# Shaping a minibinder for a carboxymuconolactone decarboxylase-like protein

An asparagine sits among glutamates on a helix near the C-terminus of the target, a carboxymuconolactone decarboxylase-like domain-containing protein from the leotiomyceta fungi. Structures and outcomes here were all computed, with each effect judged by comparing predicted interfaces rather than by experiment.

Target sequence: MADTGADSRAFQDGEKVRRAVLGDGYVDKALQKGQSEYTRPLQKFITEYAWGTVWTRPELERKQRSIINLAFLIALKSWPELRLHTKGAIRNGLSIVEIREVVLQSMVYCGVPAGVEAMKQTEAAINEMIAEGECRPME

Starting binder, 86 residues: DVDGEFLAEVNVDGKIVQVYKREDDYDDDEVFIVKFADEDKSSKGYLLDDDDEPAAVAYVLDKDGNKYVATVERDGDNYTIKIRKI

A model of the two together, with the target as the first chain:
Amino acid sequence: MADTGADSRAFQDGEKVRRAVLGDGYVDKALQKGQSEYTRPLQKFITEYAWGTVWTRPELERKQRSIINLAFLIALKSWPELRLHTKGAIRNGLSIVEIREVVLQSMVYCGVPAGVEAMKQTEAAINEMIAEGECRPME
Amino acid sequence: DVDGEFLAEVNVDGKIVQVYKREDDYDDDEVFIVKFADEDKSSKGYLLDDDDEPAAVAYVLDKDGNKYVATVERDGDNYTIKIRKI
Repeated sequence: MADTGADSRAFQDGEKVRRAVLGDGYVDKALQKGQSEYTRPLQKFITEYAWGTVWTRPELERKQRSIINLAFLIALKSWPELRLHTKGAIRNGLSIVEIREVVLQSMVYCGVPAGVEAMKQTEAAINEMIAEGECRPME
Repeated sequence: DVDGEFLAEVNVDGKIVQVYKREDDYDDDEVFIVKFADEDKSSKGYLLDDDDEPAAVAYVLDKDGNKYVATVERDGDNYTIKIRKI
């Protein structure tokens, strides 16, 4: 099996998009400092397949893809990923109000308890982004 | 009066900011409450996972419209509070 996937075009394109969406700090940890022999193929798969072949497709814009992904993560109750992708959504151009709309929508289709937790998780990520200067607070 | 454990008092631009820790109104999640001593309103910063940095972040707006970020950093078994105008 090819083990030079870090140099593939799909990997290079995927890493570029992943960094633009999730931030260099997170990606550095995932690709360089957090790997073990057991997890190395996982990071290659994520970078090449998710980021390199799906997020690069032009038929939906990155902003639209973030909206969809937030909804999936709320439905799955995947809270660490929801925080991460809330930050990604902001980098992709969602406003704080648009993120709130996704959470409100989820209360109807995923249940109020899930929506309450999603509100807390997205607000926490938003506050971190405000602190980092990547997002302006609501008035 | 804020319901909760008093953690710190911080001077920001000559104003006193108080920080408390308590359980959230809707569940038993822990939350940090941040307020200016001379105001009734408060802001919340939810406690993040043990391995997250910082432990919590709250956005704070004072009565004059000044905007602040309060960060709660882990310091052993304690918390260090930093507040910065933005």

Each mutant carried substitutions in the binder and was compared with the working design, the best sequence up to that point. The starting binder had no reliably modelled position on the target.

## 1. Tyr46Gln

Tyr46 lay in a binder loop, with no contacts that could yet be assigned. Predicted binding was weaker with glutamine, and the tyrosine stayed. The mutant could not be placed reliably either, so no contact explained the loss.

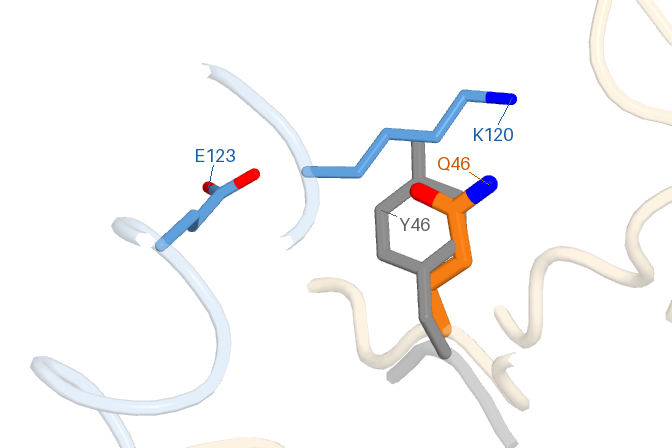
Tyr46Gln near target Lys120 and Glu123, with the old side chain in gray, the new one in orange and target residues in blue. Dashes in these pictures mark polar contacts in a single prediction; the text counts only contacts that most of the models share.

## 2. Val31Ile

Val31, on strand 3, likewise had no known partner. Adding one carbon left predicted affinity about the same, and the substitution was not kept. The binder's placement remained uncertain.

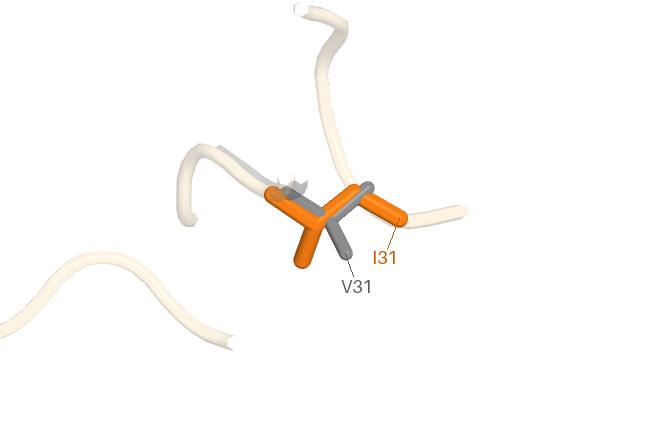
Val31Ile, with no target residue near enough to draw.

## 3. Leu48Ile

This substitution moved the branch point of a loop side chain whose contacts were still undefined. Predicted affinity rose sharply, and the mutant became the working design. The binder now settled into a credible pose, with Ile48 against the target's Arg83. Branching next to the backbone may have steadied the loop and presented a better surface to the arginine's aliphatic stem.

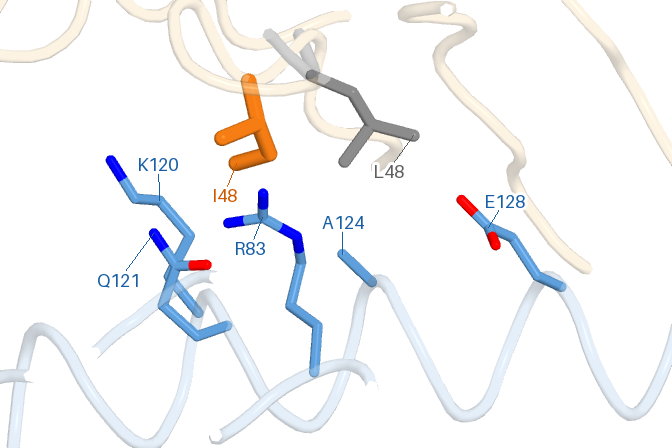
Leu48Ile among target Arg83, Lys120, Gln121, Ala124 and Glu128.

## 4. Glu53Ile

Glu53, in a loop, made no lasting contact with the target. The isoleucine mutant badly underperformed in silico and was discarded. It no longer docked convincingly. No lost contact accounted for this, though a hydrophobic, β-branched residue may have suited the loop poorly.

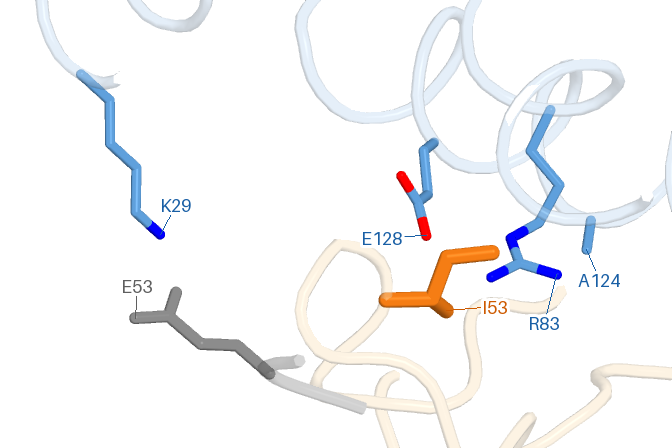
Glu53Ile overlaid on the earlier pose, near target Lys29, Arg83, Ala124 and Glu128.

## 5. Asp50His+Arg84His

The binder's loop residue Asp50 formed a salt bridge with target Arg83, while its Arg84, on strand 7, hydrogen-bonded to the backbone of target Ala131. With both replaced, predicted binding was much weaker, and the pair was dropped. The pose became unreliable. Histidine lacks aspartate's negative charge and arginine's reach, so either substitution could have been responsible.

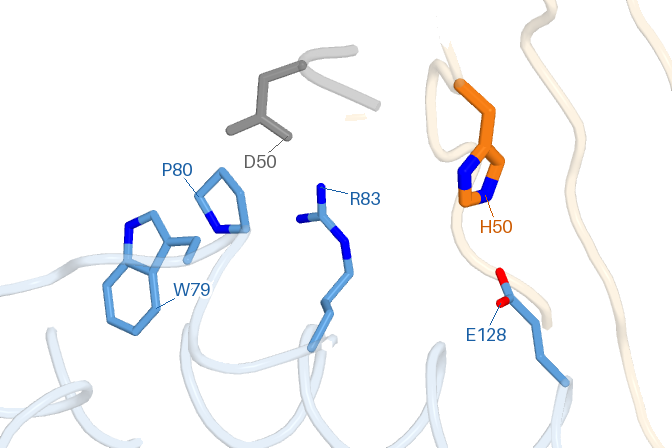
Asp50His overlaid on the earlier pose, near target Trp79, Pro80, Arg83 and Glu128.

## 6. Val57Asp

Val57, on strand 5, rested against the target's Asn127 and hydrogen-bonded to it through its own backbone. Predicted affinity fell steeply with aspartate, so valine remained. No dependable pose survived. Aspartate favors strands less than valine does, and it probably also brought an unwelcome charge near target Glu128.

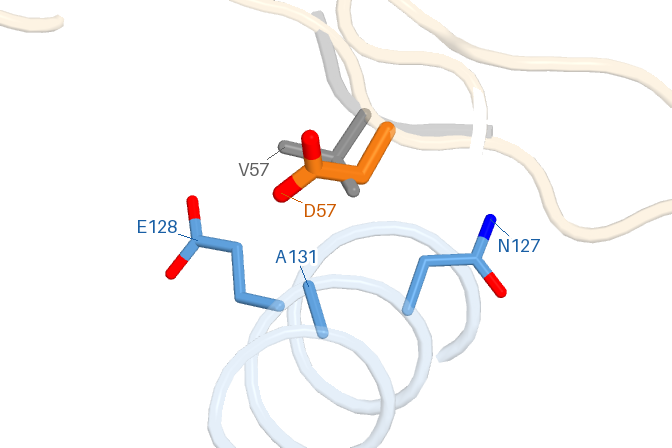
Val57Asp beside target Asn127, Glu128 and Ala131.

## 7. Asp29Gln+Glu53Lys

The binder's loop residue Asp29 paired with target Lys120 but also lay near the like-charged Glu117; Glu53 had no steady partner. This mutant was expected to be a weaker binder and was set aside.

Gln29 hydrogen-bonded to Lys120 and lay against it, while Lys53 found no partner. Binder Tyr26 and Ile48 gained packing on target Val116 and Ala124, respectively, but Tyr46 lost its hold on target Glu123. Giving up the salt bridge may have cost more than the relief from repulsion was worth, although Lys53 could also have contributed.

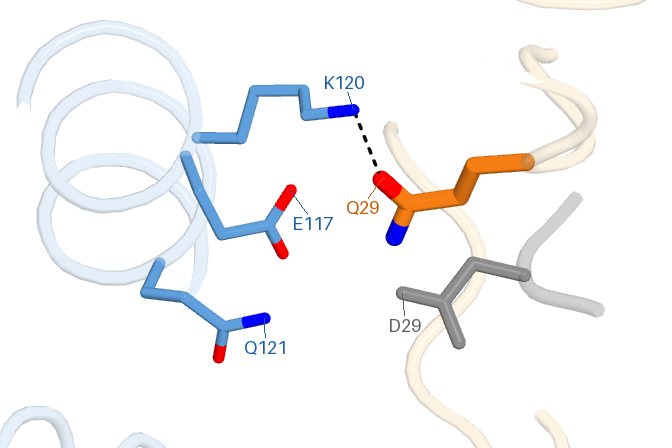
Asp29Gln with target Glu117, Lys120 and Gln121.

## 8. Tyr46Arg+Ala55Arg

In the working design, Tyr46 lay across target Lys120, Glu123 and Ala124 and hydrogen-bonded to Glu123. Ala55, on strand 5, only grazed target Glu128. The two arginines greatly decreased predicted affinity and were not retained. The binder lost its defined placement despite the nearby glutamates. Losing the ring or crowding position 55 might each have outweighed any charge attraction.

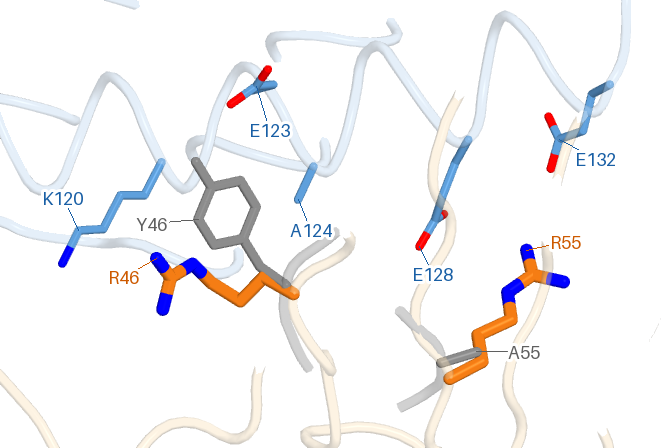
Tyr46Arg+Ala55Arg near target Lys120, Glu123, Ala124, Glu128 and Glu132.

## 9. Asp50Tyr

Here Asp50, the salt-bridge partner of target Arg83, was replaced alone. Predicted binding was far weaker, and aspartate stayed. As in the mutant containing His50, the pose was uncertain, suggesting that a neutral ring could not stand in for a small acid.

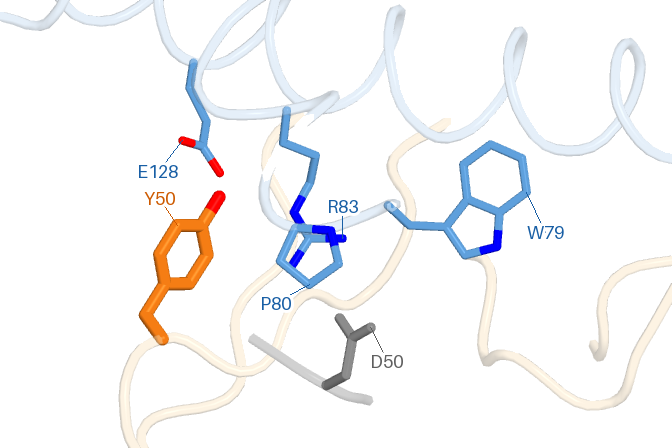
Asp50Tyr overlaid on the earlier pose, near target Trp79, Pro80, Arg83 and Glu128.

## 10. Lys67Ile

Lys67, on strand 6, had no persistent target contact. The isoleucine mutant outperformed the working design in silico and replaced it. Ile67 nestled against target Ile130 and Pro137, while binder Tyr59 gained packing on Asn127 and Ile86 on Ala131. A strand-favoring hydrophobic residue probably suited this nonpolar patch better than a flexible, charged one.

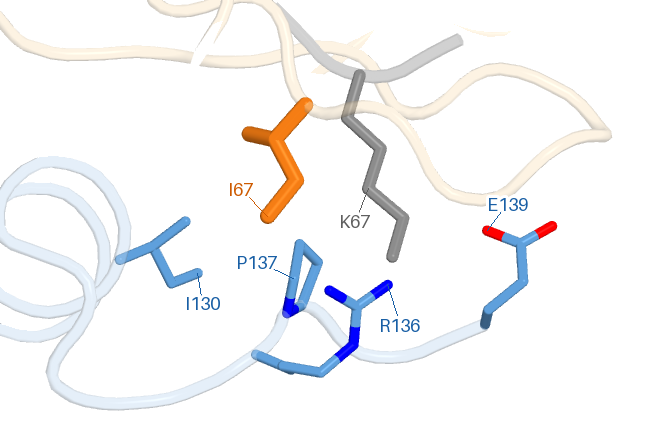
Lys67Ile facing target Ile130, Arg136, Pro137 and Glu139.

## 11. Tyr26Ile

The binder's loop residue Tyr26 leaned on target Val116. Predicted affinity was essentially unchanged with isoleucine, and tyrosine was retained. Ile26 only brushed the valine, which suggested that this packing contributed little.

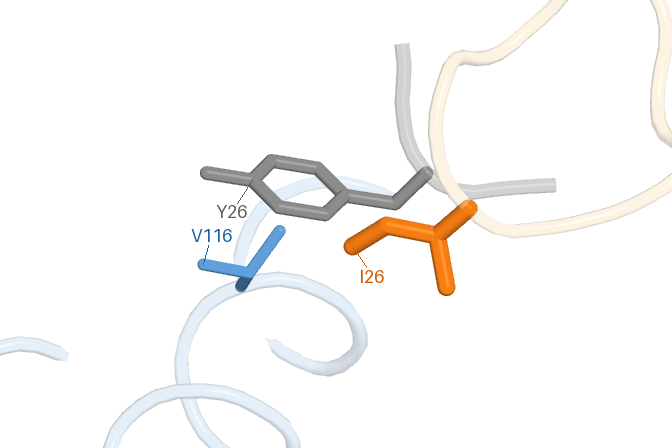
Tyr26Ile next to target Val116.

## 12. Asp50Glu+Asp64Asn

These substitutions lengthened the acid paired with target Arg83 and neutralized Asp64, a loop residue without steady target contacts. Predicted affinity decreased, and neither was kept. Glu50 preserved the salt bridge and Asn64 remained unengaged, so the contacts offered no explanation. The longer acid may have fitted less well, but its effect could not be separated from that of Asn64.

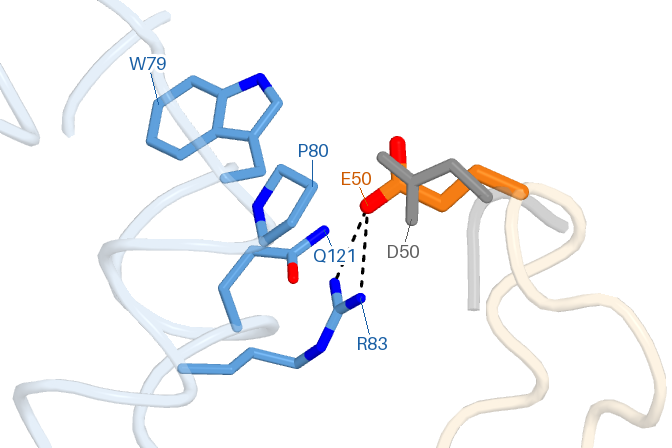
Asp50Glu near target Trp79, Pro80, Arg83 and Gln121.

## 13. Asp52Gly+Val60Ala

Neither Asp52, in a loop, nor Val60, on strand 5, touched the target consistently. With both shortened, predicted binding was stronger, and this became the working design.

The new residues made no steady contacts either, but strand 4 gained hydrogen bonds: Lys41 to the backbone of target Glu139, Ser43 to Asn127, and the backbone of Lys44 to Glu123. Binder Tyr46 let go of Glu123, and Asp27 no longer sat close to the like-charged target Glu117. One or both substitutions seem to have acted indirectly, by adjusting how the binder sat.

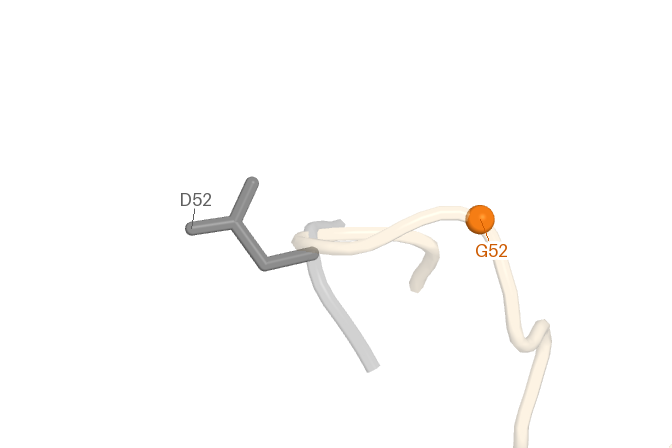
Asp52Gly, with the old binder overlaid on the new pose and no target residue near enough to draw.

## 14. Lys41Gly+Leu61Gln

Lys41 hydrogen-bonded to the backbone of target Met138 and Glu139 and lay against the latter, while Leu61, on strand 5, covered target Pro137. The double mutant was expected to be a much weaker binder and was rejected. Both positions disengaged, the pose shifted, and binder Ser43 and Lys44 lost their bonds to Asn127 and Glu123. Releasing the target's C-terminal tail probably unsettled the interface, though the share of each substitution was unknown.

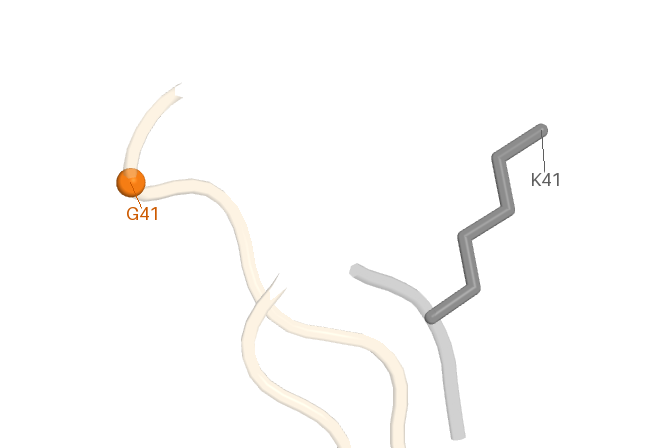
Lys41Gly, with the old binder overlaid on the new pose and no target residue near enough to draw.

## 15. Val69Trp

Val69, on strand 6, sat against target Ala131. Tryptophan brought a large fall in predicted affinity, so valine stayed. Trp69 still touched the alanine, but binder Arg84 lost its bond to that residue's backbone. The Ser43 and Lys44 bonds to Asn127 and Glu123 also went, as Tyr46 returned to Glu123. The indole was probably too bulky for this close approach.

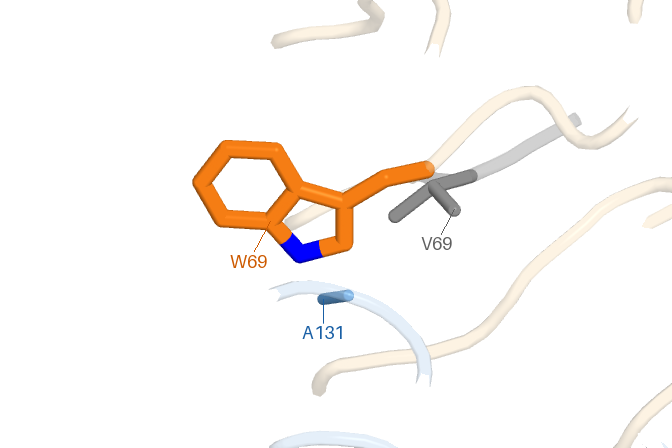
Val69Trp against target Ala131.

## 16. Ile48Leu

This reversion altered a side chain now wedged against target Arg83 and Ala124. It underperformed in silico, and isoleucine was kept. Leu48 only skimmed Arg83, Gln121 and Ala124, and binder Ser43 and Lys44 again lost their bonds to Asn127 and Glu123. Together with mutant 3, this pointed to shape as the deciding factor, since the two residues are isomers.

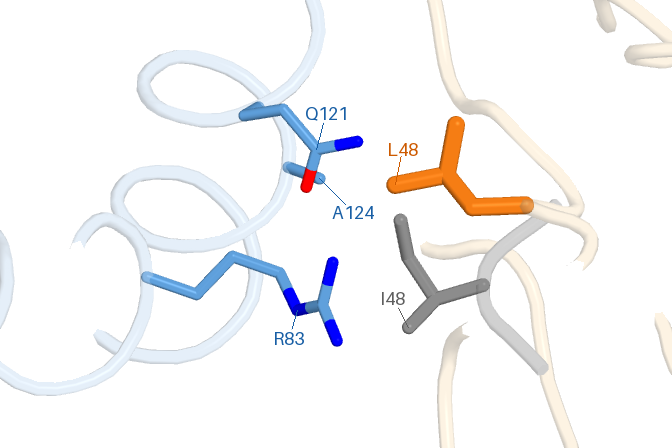
Ile48Leu near target Arg83, Gln121 and Ala124.

## 17. Lys41Arg

Lys41, bonded to the backbone of the target's tail, was exchanged for another long, basic residue. Predicted binding held about level, and the working design kept lysine. Arg41 made the same contacts with target Met138 and Glu139, so either side chain appeared to serve.

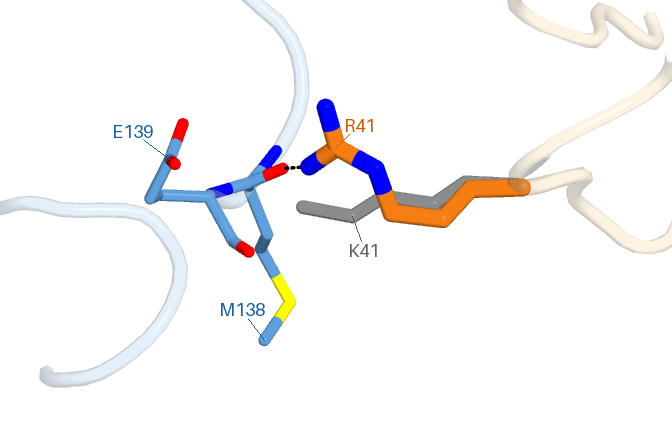
Lys41Arg with target Met138 and Glu139.

## 18. Tyr59Arg

Tyr59, on strand 5, spanned target Asn127, Ile130 and Pro137. Predicted affinity decreased markedly with arginine, which was not adopted. Arg59 held on to the proline alone, and the bonds that strand 4 had gained in mutant 13 disappeared. A slender, charged chain apparently could not replace a broad ring between helix and tail.

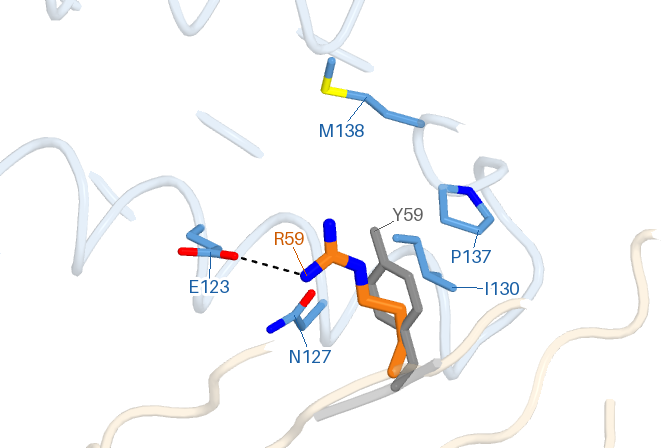
Tyr59Arg among target Glu123, Asn127, Ile130, Pro137 and Met138.

## 19. Asp24Val+Ala58Met

The binder's loop residue Asp24 formed a salt bridge with target Lys120, and Ala58, on strand 5, lightly touched target Asn127. Predicted binding was weaker, and the working design stood. Val24 had no steady contact, Met58 still only grazed Asn127, and strand 4 again lost the bonds gained in mutant 13. The missing salt bridge was a plausible cause, but so was the added bulk at position 58.

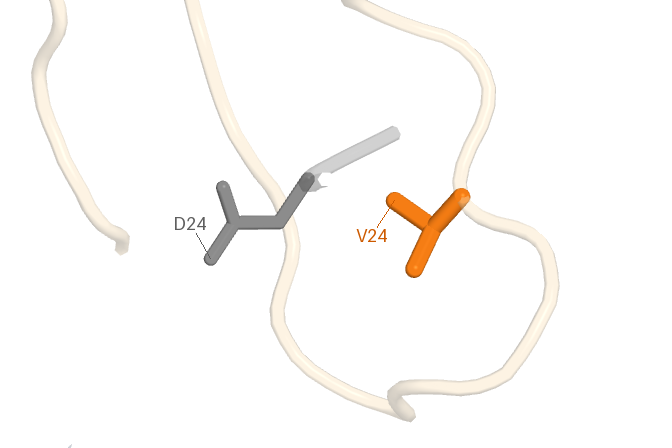
Asp24Val, with the old binder overlaid on the new pose and no target residue near enough to draw.

## The resulting design

The best design was mutant 13, which differed from the start by Leu48Ile+Asp52Gly+Val60Ala+Lys67Ile. Its interface was confidently modelled, and it was expected to be a far stronger binder than the starting sequence.

Final binder: DVDGEFLAEVNVDGKIVQVYKREDDYDDDEVFIVKFADEDKSSKGYLIDDDGEPAAVAYALDKDGNIYVATVERDGDNYTIKIRKI

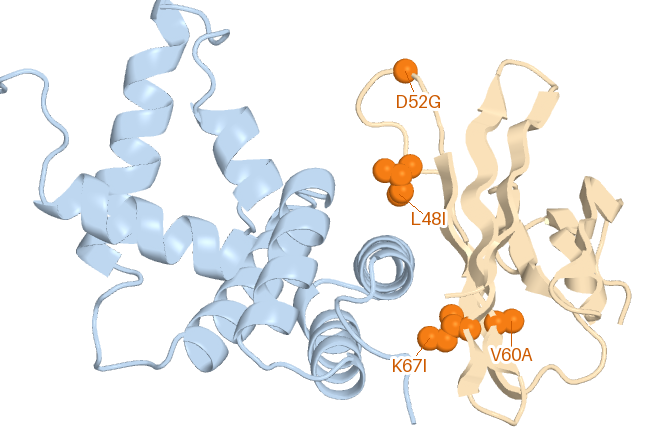
The final complex, with the target in pale blue, the binder in pale orange and the substituted side chains as orange spheres.

## What the target wants

The predictions favor closely fitted packing along the target's helix and tail. On the binder, that means isoleucine at 48 against Arg83 and Ala124, valine at 57 against Asn127 and Glu128, tyrosine at 59 and isoleucine at 67 over Ile130 and Pro137, and a compact valine at 69 against Ala131.

Around this packing, they favor aspartate at binder position 50 for target Arg83, and lysine or arginine at 41 for the tail's backbone. The hydrogen bonds from binder Ser43 and Lys44 to target Asn127 and Glu123 accompanied the best result and often vanished in poorer mutants. Binder Asp24 and Asp29 near target Lys120, along with Leu61 and Arg84, seem worth preserving, and Gly52 with Ala60 helped as a pair, though none of these was tested alone.

The predictions argue against charge at binder positions 57, 59 and 67, a bulky ring at 69, neutral rings at 50, leucine at 48, isoleucine at 53 and the loss of Tyr46.